# Sequence Changes in a Nanobody Against a TACK-Group Transcription Elongation Factor

The target was a transcription elongation factor from the TACK group, possibly a single domain of it. Every structure and every verdict on binding below was computed from predicted complexes, and nothing was measured.

Target sequence: MGRKKRRRTFALKRVKRQSSMFRCPSCQHTSIVIDIDRKAGIARISCINCGLKRTIEVGEEEEQVDVYARFYDSFTEGT
Starting nanobody sequence: DVQLVESGGGLVQPGGSLRLSCAASESISSDYNMAWYRQGPGEQRELVAVILSSGNPLYADSVKGRFTISRDNAKNMVYLLMSNLRPEDTAVYYCNRFWAEPWGQGTQVTVSS

Predicted starting complex, target first:
């Protein structure tokens, strides 16, 4: 079995907008909004559908998908 | 650092319309998610609408189809157009970056016949 070829790179401008289209682990709606405050070093996370709300610390290089992954893991642990 | 001043509230009859304005003292970063909230007497502050940095709006189910959030970054403004108002929409309305602090004084909306 051959190894995967690298994906082609195309001249796509970096997308400045980020869609906050994350699934809420509590109510299952795609209604999680993640707001990263680099100055404060935190992310504010809330579901507009069910009102779930969390604040977590963020590293300088973390993006919304990284924050979501940690939030999701922490939400599902300890049950 | 950014100060936000809400305005445009008032007394309106059921079915009426109001446009709320949120003026920032400094530029609102295009990367910020901005939101409107409301707080009725003895209630907790609740999220009403969000306008994402992408420009996409999100709404609580209780206001879908009646409220429209928008932003004008060039003018440092965020707006909430409220239509078909109901008595249960009576509250103090606040504007802020998504769940940030501090909060402004808000603007009172009263829907009553």
């Amino acid at each position: 079995m051959g190894r995967k070829k690298r994906r082609r790179t195309f001249a796509l401008k970096r997308v400045k907008r980020q869609s906050s289209m994350f699934r809420c682990p509590s109510c299952q709606h795609t209604s999680i909004v993640i707001d990263i405050d680099r100055k404060a070093g935190i992310a504010r996370i809330s579901c507009i559908n069910c009102g779930l709300k969390r604040t977590i610390e963020v590293g300088e290089e973390e993006e919304q998908v990284d924050v979501y992954a940690r939030f999701y893991d922490s939400f599902t642990e300890g049950t | 650092d950014v100060q936000l001043v809400e305005s445009g509230g008032g007394l309106v009859q059921p079915g009426g319309s109001l446009r709320l304005s949120c003026a920032a003292s400094e530029s609102i970063s295009s990367d910020y998610n901005m939101a409107w909230y409301r707080q009725g007497p003895g209630e907790q502050r609740e999220l009403v609408a969000v306008i994402l940095s992408s420009g996409n709006p999100l709404y609580a189910d209780s206001v879908k189809g009646r409220f429209t959030i928008s932003r004008d970054n060039a003018k440092n403004m965020v707006y909430l157009l409220m239509s078909n108002l109901r008595p249960e929409d009576t509250a103090v309305y606040y504007c802020n970056r998504f769940w940030a602090e501090p909060w402004g004084q808000g603007t009172q909306v009263t829907v009553s016949s």

## CDR3, positions 97 and 98

The first mutant carried R97Q, in the nanobody's CDR3 (residues are numbered sequentially along each chain). It was predicted to be deleterious, so the starting design was kept. Arg97 had formed salt bridges with the target's Asp35 and Asp37, lain against Asp37 and hydrogen-bonded through its side chain to the backbone of Ile36, although the target's Arg44, of like charge, was close by. With Gln97 the model gave no clear placement for the side chain. A likely reason is charge: glutamine is neutral and cannot form a salt bridge with either aspartate.

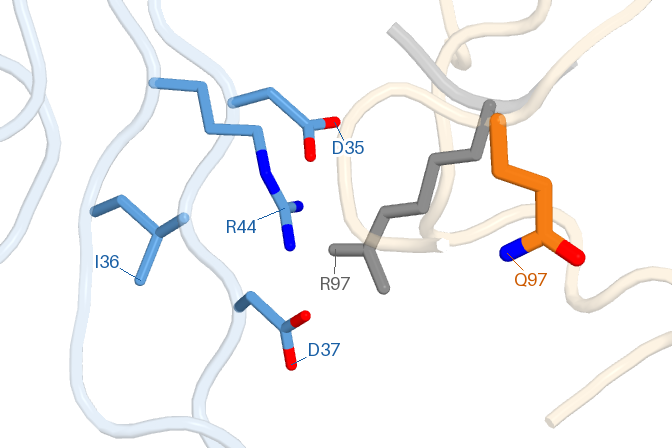
R97Q, with the old side chain in gray, the new one in orange and the target's Asp35, Ile36, Asp37 and Arg44 in blue; the mutant is laid onto the earlier design's pose. Throughout, dashed lines are the polar contacts of just the one model drawn; the text counts only contacts that most of the models share.

The next mutant tested F98I, one residue further along CDR3. The swap was predicted to be strongly beneficial, and Ile98 was carried forward. Phe98 had covered a broad patch of the target: Val33, Asp35, Arg44, Ile45 and Ser46. Ile98 kept only Val33 and Asp35. Elsewhere, the binder's Asp31 came to rest against the target's Arg17, while its Asn33 lost a hydrogen bond to Asp35. Fewer contacts do not by themselves explain a large gain. One inference is that a compact, aliphatic side chain suited the spot beside Val33 better than a bulky aromatic ring.

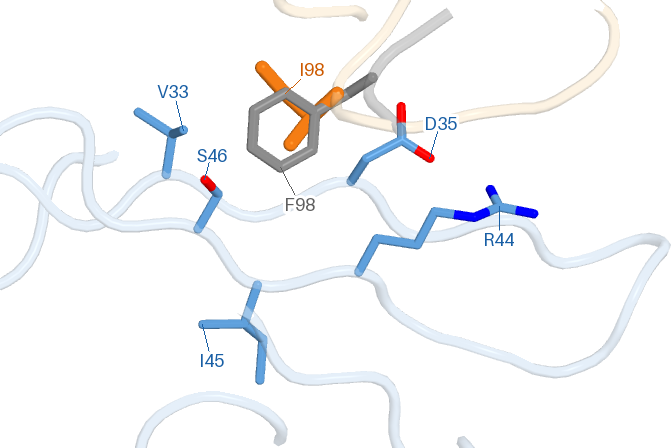
F98I, shown with the target's Val33, Asp35, Arg44, Ile45 and Ser46.

I98Y then put a different aromatic residue at the same position. By the model, this mutant was far less likely to bind than the best design so far, which kept Ile98. The isoleucine's contacts with the target's Val33 and Asp35 gave way to a tyrosine with no reliable position. Tyrosine is both larger and more polar than isoleucine, which may be why it fitted poorly beside Val33.

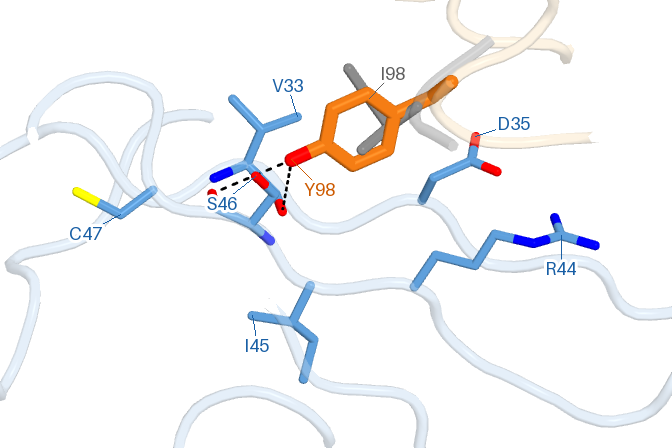
I98Y, shown with the target's Val33, Asp35, Arg44, Ile45, Ser46 and Cys47.

## CDR2, positions 52 and 53

L52F changed a hydrophobic residue in CDR2. The mutant was predicted to bind more weakly, and Leu52 stayed. In the best design so far, Leu52 lay against the target's Ser19 and Met21; Phe52 kept Met21 but exchanged Ser19 for Val33. The binder's Ala60 also gained contact with the target's Ile48, while its Asp31 lost Arg17. This was more an exchange of contacts than a loss, so they explain the result only in part. The greater bulk of phenylalanine may have been harder to accommodate.

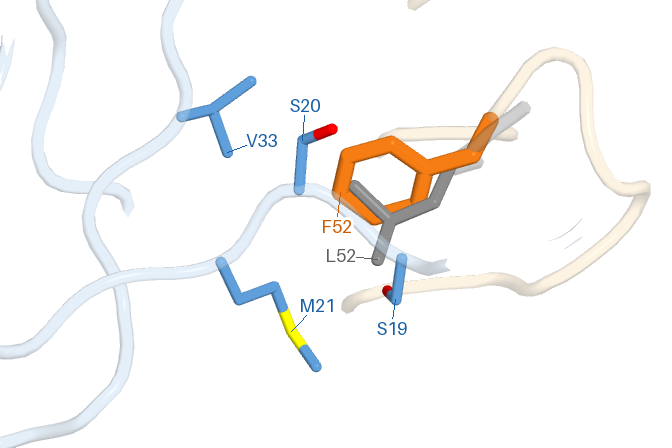
L52F, shown with the target's Ser19, Ser20, Met21 and Val33.

At the neighbouring CDR2 position, S53T was predicted to be neutral, and the design was left unchanged. Ser53 had made only light contact with the target's Arg17, Gln18 and Ser19. Thr53 formed a hydrogen bond to Ser19, but the binder's Asp31 again lost its contact with Arg17. The two residues are much alike, both small and both bearing a hydroxyl group, which probably accounts for the lack of change.

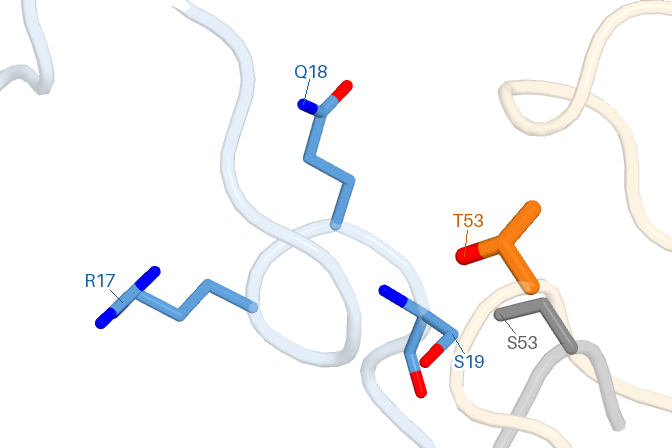
S53T, shown with the target's Arg17, Gln18 and Ser19.

## CDR1, positions 33 and 31

In CDR1, N33Y was predicted to be severely damaging and was not kept. Asn33 of the best design so far used its side chain to hydrogen-bond to the backbone of the target's Gln18. Tyr33 could not be placed with any certainty, so that bond could no longer be counted on. Size offers a plausible reason: tyrosine is much larger than asparagine, and this part of the interface may have had no room for it.

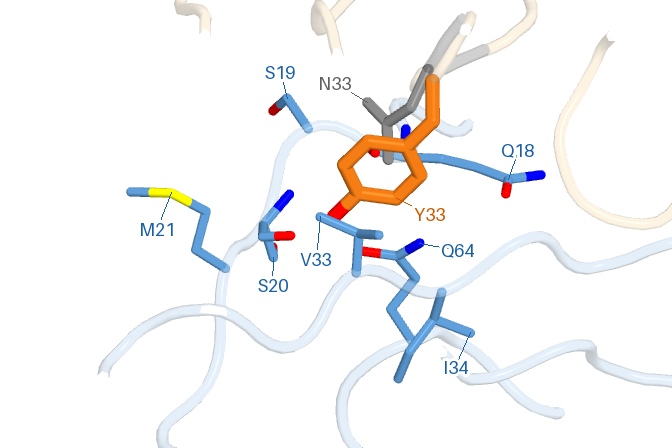
N33Y, laid onto the earlier design's pose and shown with the target's Gln18, Ser19, Ser20, Met21, Val33, Ile34 and Gln64.

D31G removed an acidic side chain from the same loop. The mutant was predicted to bind more tightly, and it became the best design so far, now carrying Gly31 as well as Ile98. Asp31 had rested against the target's Lys16 and Arg17, and its backbone had shared a hydrogen bond with the backbone of Gln18. Gly31 kept the backbone bond and lost the rest. The contacts do not explain the gain; indeed, an acid beside two basic residues would ordinarily be expected to help.

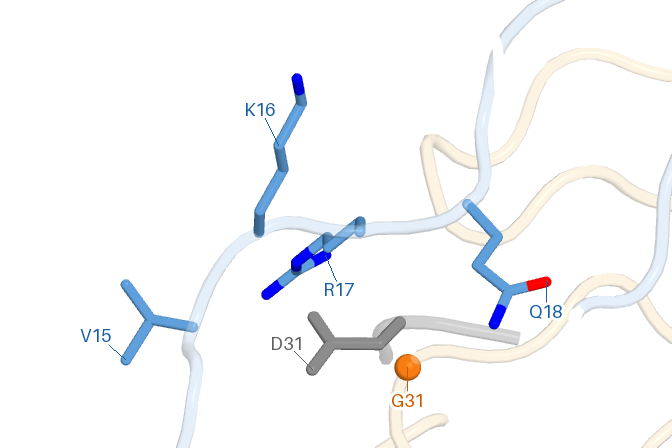
D31G, shown with the target's Val15, Lys16, Arg17 and Gln18.

## Position 53 again, and CDR3 positions 100 and 98

S53R returned to CDR2 with a long, positively charged side chain. It was predicted to be highly deleterious, and Ser53 was retained. Ser53 had hydrogen-bonded through its backbone to the target's Arg17, whereas Arg53 lay against Gln18. Other binder residues lost ground too: Tyr32 its contact with Gln18, Asn33 its bond to the Gln18 backbone, and Arg97 its packing against Asp35. Bringing a second positive charge near Arg17 was probably unfavourable, and the side chain's length may have added to the disturbance.

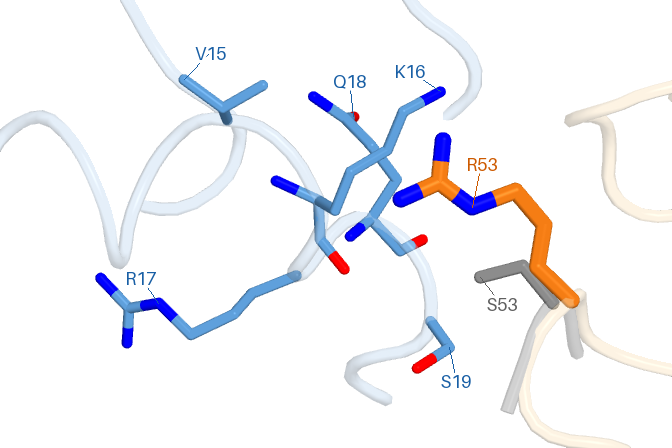
S53R, shown with the target's Val15, Lys16, Arg17, Gln18 and Ser19.

A100G trimmed a small residue in CDR3 to the smallest one available. By the model, the mutant was much less likely to bind, so Ala100 remained. Ala100 had made only slight contact with the target's Arg44, and Gly100 had no dependable placement. So light a contact cannot account for so large a predicted loss, and the cause is left open.

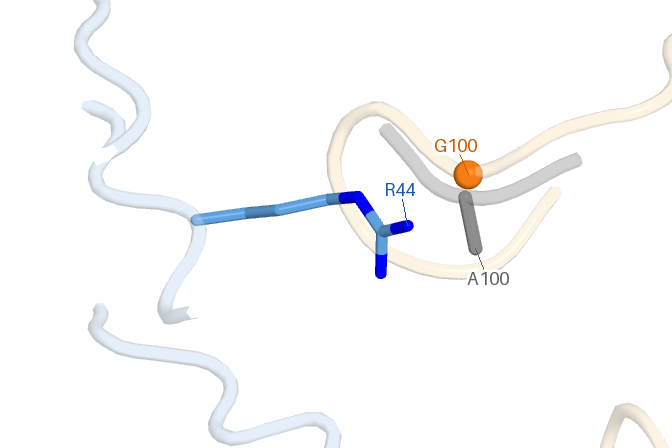
A100G, shown with the target's Arg44.

I98R set a charged residue at the CDR3 position already occupied in turn by phenylalanine, isoleucine and tyrosine. This swap was predicted to be very damaging, and Ile98 stayed in the best design so far. Ile98 had been in contact with the target's Val33 and Asp35, while no trustworthy pose emerged for Arg98. A charged side chain is a poor match for hydrophobic Val33, and any attraction to Asp35 evidently did not make up for it in the prediction.

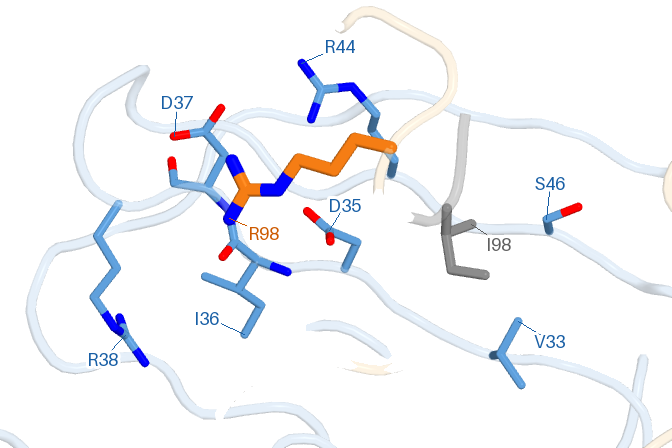
I98R, laid onto the earlier design's pose and shown with the target's Val33, Asp35, Ile36, Asp37, Arg38, Arg44 and Ser46.

## CDR2, positions 57 to 59

Y59T, towards the end of CDR2, was predicted to be tolerated, with binding about the same. The best design so far kept its tyrosine. Both Tyr59 and Thr59 made only faint contact with the target's Ile48. The backbone hydrogen bond from the binder's Ser53 to Arg17 was lost, with no clear effect on the outcome. A side chain so lightly engaged may simply have had little to lose.

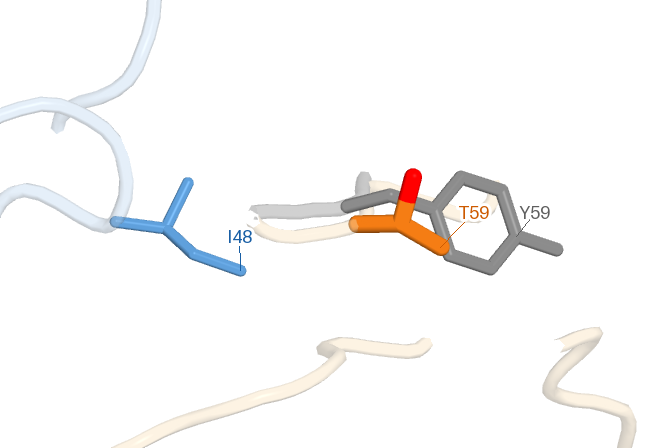
Y59T, shown with the target's Ile48.

Y59S made a similar cut at the same position. This time the mutant was predicted to be deleterious, and Tyr59 was kept once more. Ser59 touched the target's Ile48 as lightly as tyrosine had, so the contacts do not show why serine fared worse than threonine. Serine is the smaller and less hydrophobic of the two, which may have mattered beside an isoleucine.

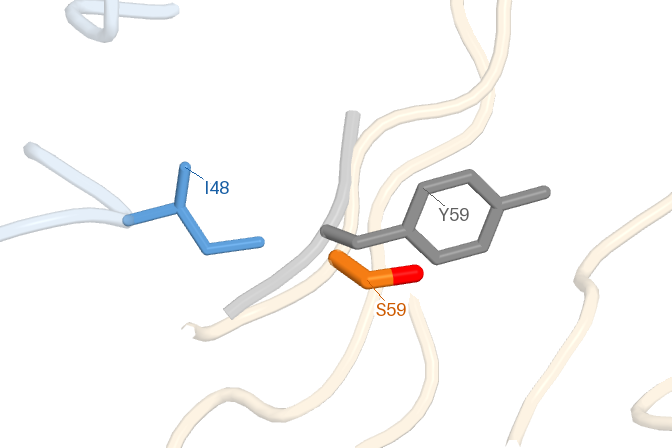
Y59S, shown with the target's Ile48.

L58N replaced a hydrophobic CDR2 residue with a polar one. It was predicted to be advantageous, and Asn58 joined Ile98 and Gly31 in the best design so far. Leu58 and Asn58 both lay against the target's Met21 and Ile48. Around them, the binder's Val50 gained contact with Ile48 and Leu52 with Ser20, while Tyr32 lost Gln18, Asn33 lost its bond to the Gln18 backbone and Ser53 lost its backbone bond to Arg17. With gains and losses so mixed, the explanation is only partial; the added hydrophobic contact at Ile48 may have contributed.

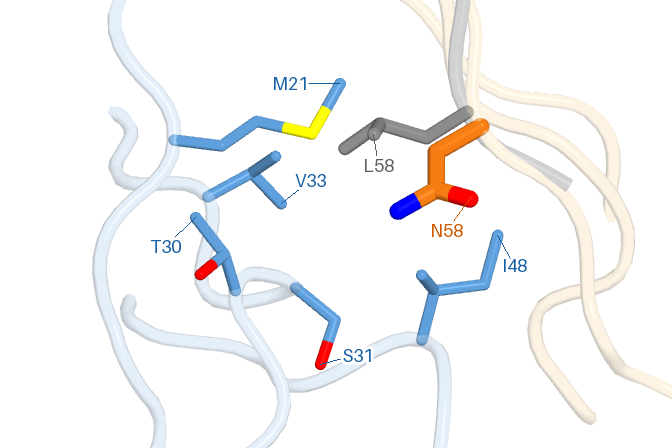
L58N, shown with the target's Met21, Thr30, Ser31, Val33 and Ile48.

P57L altered the residue just before Asn58. The mutant was predicted to bind far more weakly, and Pro57 was retained. Proline and leucine alike only grazed the target's Met21, and the binder's Leu52 even gained contact with Val33. Nothing in these contacts explains the size of the predicted loss.

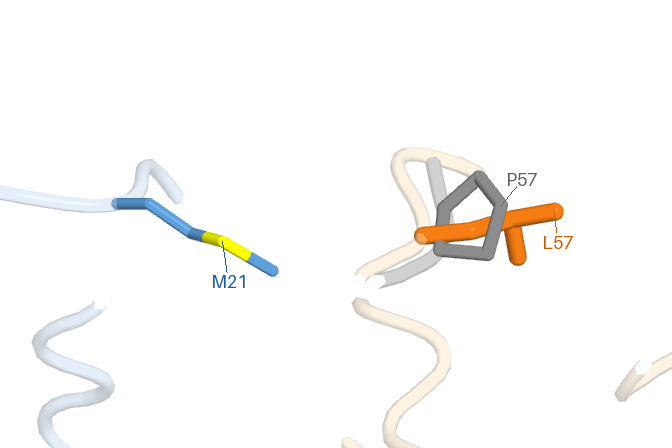
P57L, shown with the target's Met21.

## CDR3, position 99

W99Y exchanged one aromatic residue for another in CDR3. It was predicted to be deleterious, leaving Trp99 in place. Trp99 had hydrogen-bonded to the target's Arg44 through its backbone, formed another hydrogen bond to Ser46 and lain against Lys53. Tyr99 still rested on Ser46 and Lys53, but both hydrogen bonds were gone. Their loss, together with the smaller aromatic surface, offers a reasonable explanation.

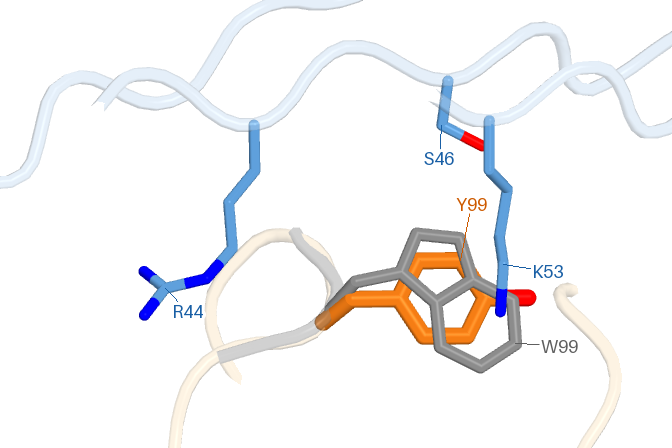
W99Y, shown with the target's Arg44, Ser46 and Lys53.

W99R gave up the aromatic ring at this position for a positive charge. The model rated the mutant far less likely to bind, and Trp99 was kept. The tryptophan's contacts with the target's Arg44, Ser46 and Lys53 were replaced by an arginine of uncertain position. Repulsion is a likely factor, since both Arg44 and Lys53 are basic.

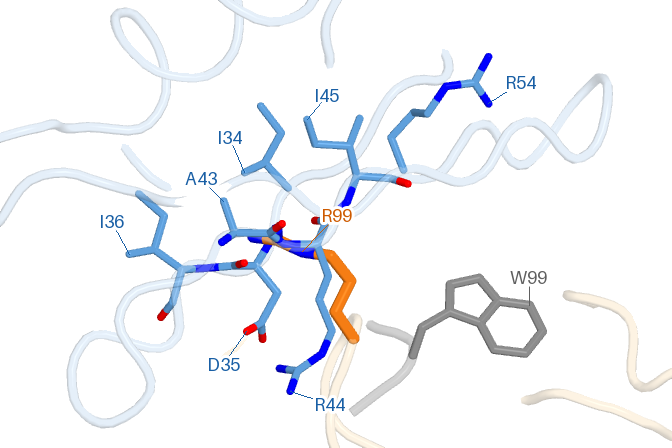
W99R, laid onto the earlier design's pose and shown with the target's Ile34, Asp35, Ile36, Ala43, Arg44, Ile45 and Arg54.

## The overall best design

The best design overall carried F98I + D31G + L58N and was predicted to bind far more tightly than the starting nanobody.

Final nanobody sequence: DVQLVESGGGLVQPGGSLRLSCAASESISSGYNMAWYRQGPGEQRELVAVILSSGNPNYADSVKGRFTISRDNAKNMVYLLMSNLRPEDTAVYYCNRIWAEPWGQGTQVTVSS

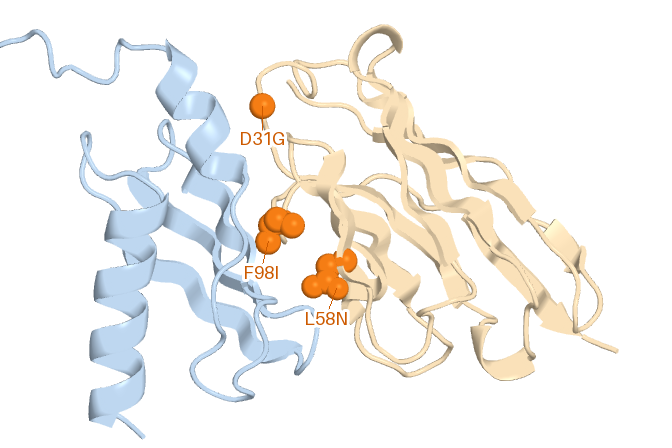
The whole final complex, with the target in pale blue, the nanobody in pale orange and the side chains that differ from the start as orange spheres.

## What this target wants from a binder

The predictions favored a CDR3 with three distinct roles. Position 97 called for a positive charge to pair with the target's Asp35. Position 98 wanted a compact aliphatic residue against Val33: isoleucine surpassed phenylalanine, and tyrosine and arginine both did badly. Position 99 favored tryptophan, which reached Arg44, Ser46 and Lys53; a smaller aromatic residue was predicted to be worse, and a positive charge much worse.

In CDR2, Leu52 served better than phenylalanine near the target's Ser19, Ser20 and Met21. Position 53 accepted a small hydroxyl residue but not arginine. Asn58 was preferred over leucine beside Met21 and Ile48, though the reason is uncertain. In the final model, Leu47 and Val50 also met Ile48, but neither was varied. In CDR1, asparagine was favored over tyrosine at position 33, and glycine over aspartate at position 31, the latter without a clear cause.

The main things to avoid were added positive charge near the target's Arg17, Arg44 and Lys53, and extra bulk at positions 33, 52 and 98. Light contact was no guarantee of freedom to change: Pro57 and Ala100 barely met the target, yet the one swap tried at each was predicted to be very damaging. Position 59 tolerated threonine but not serine.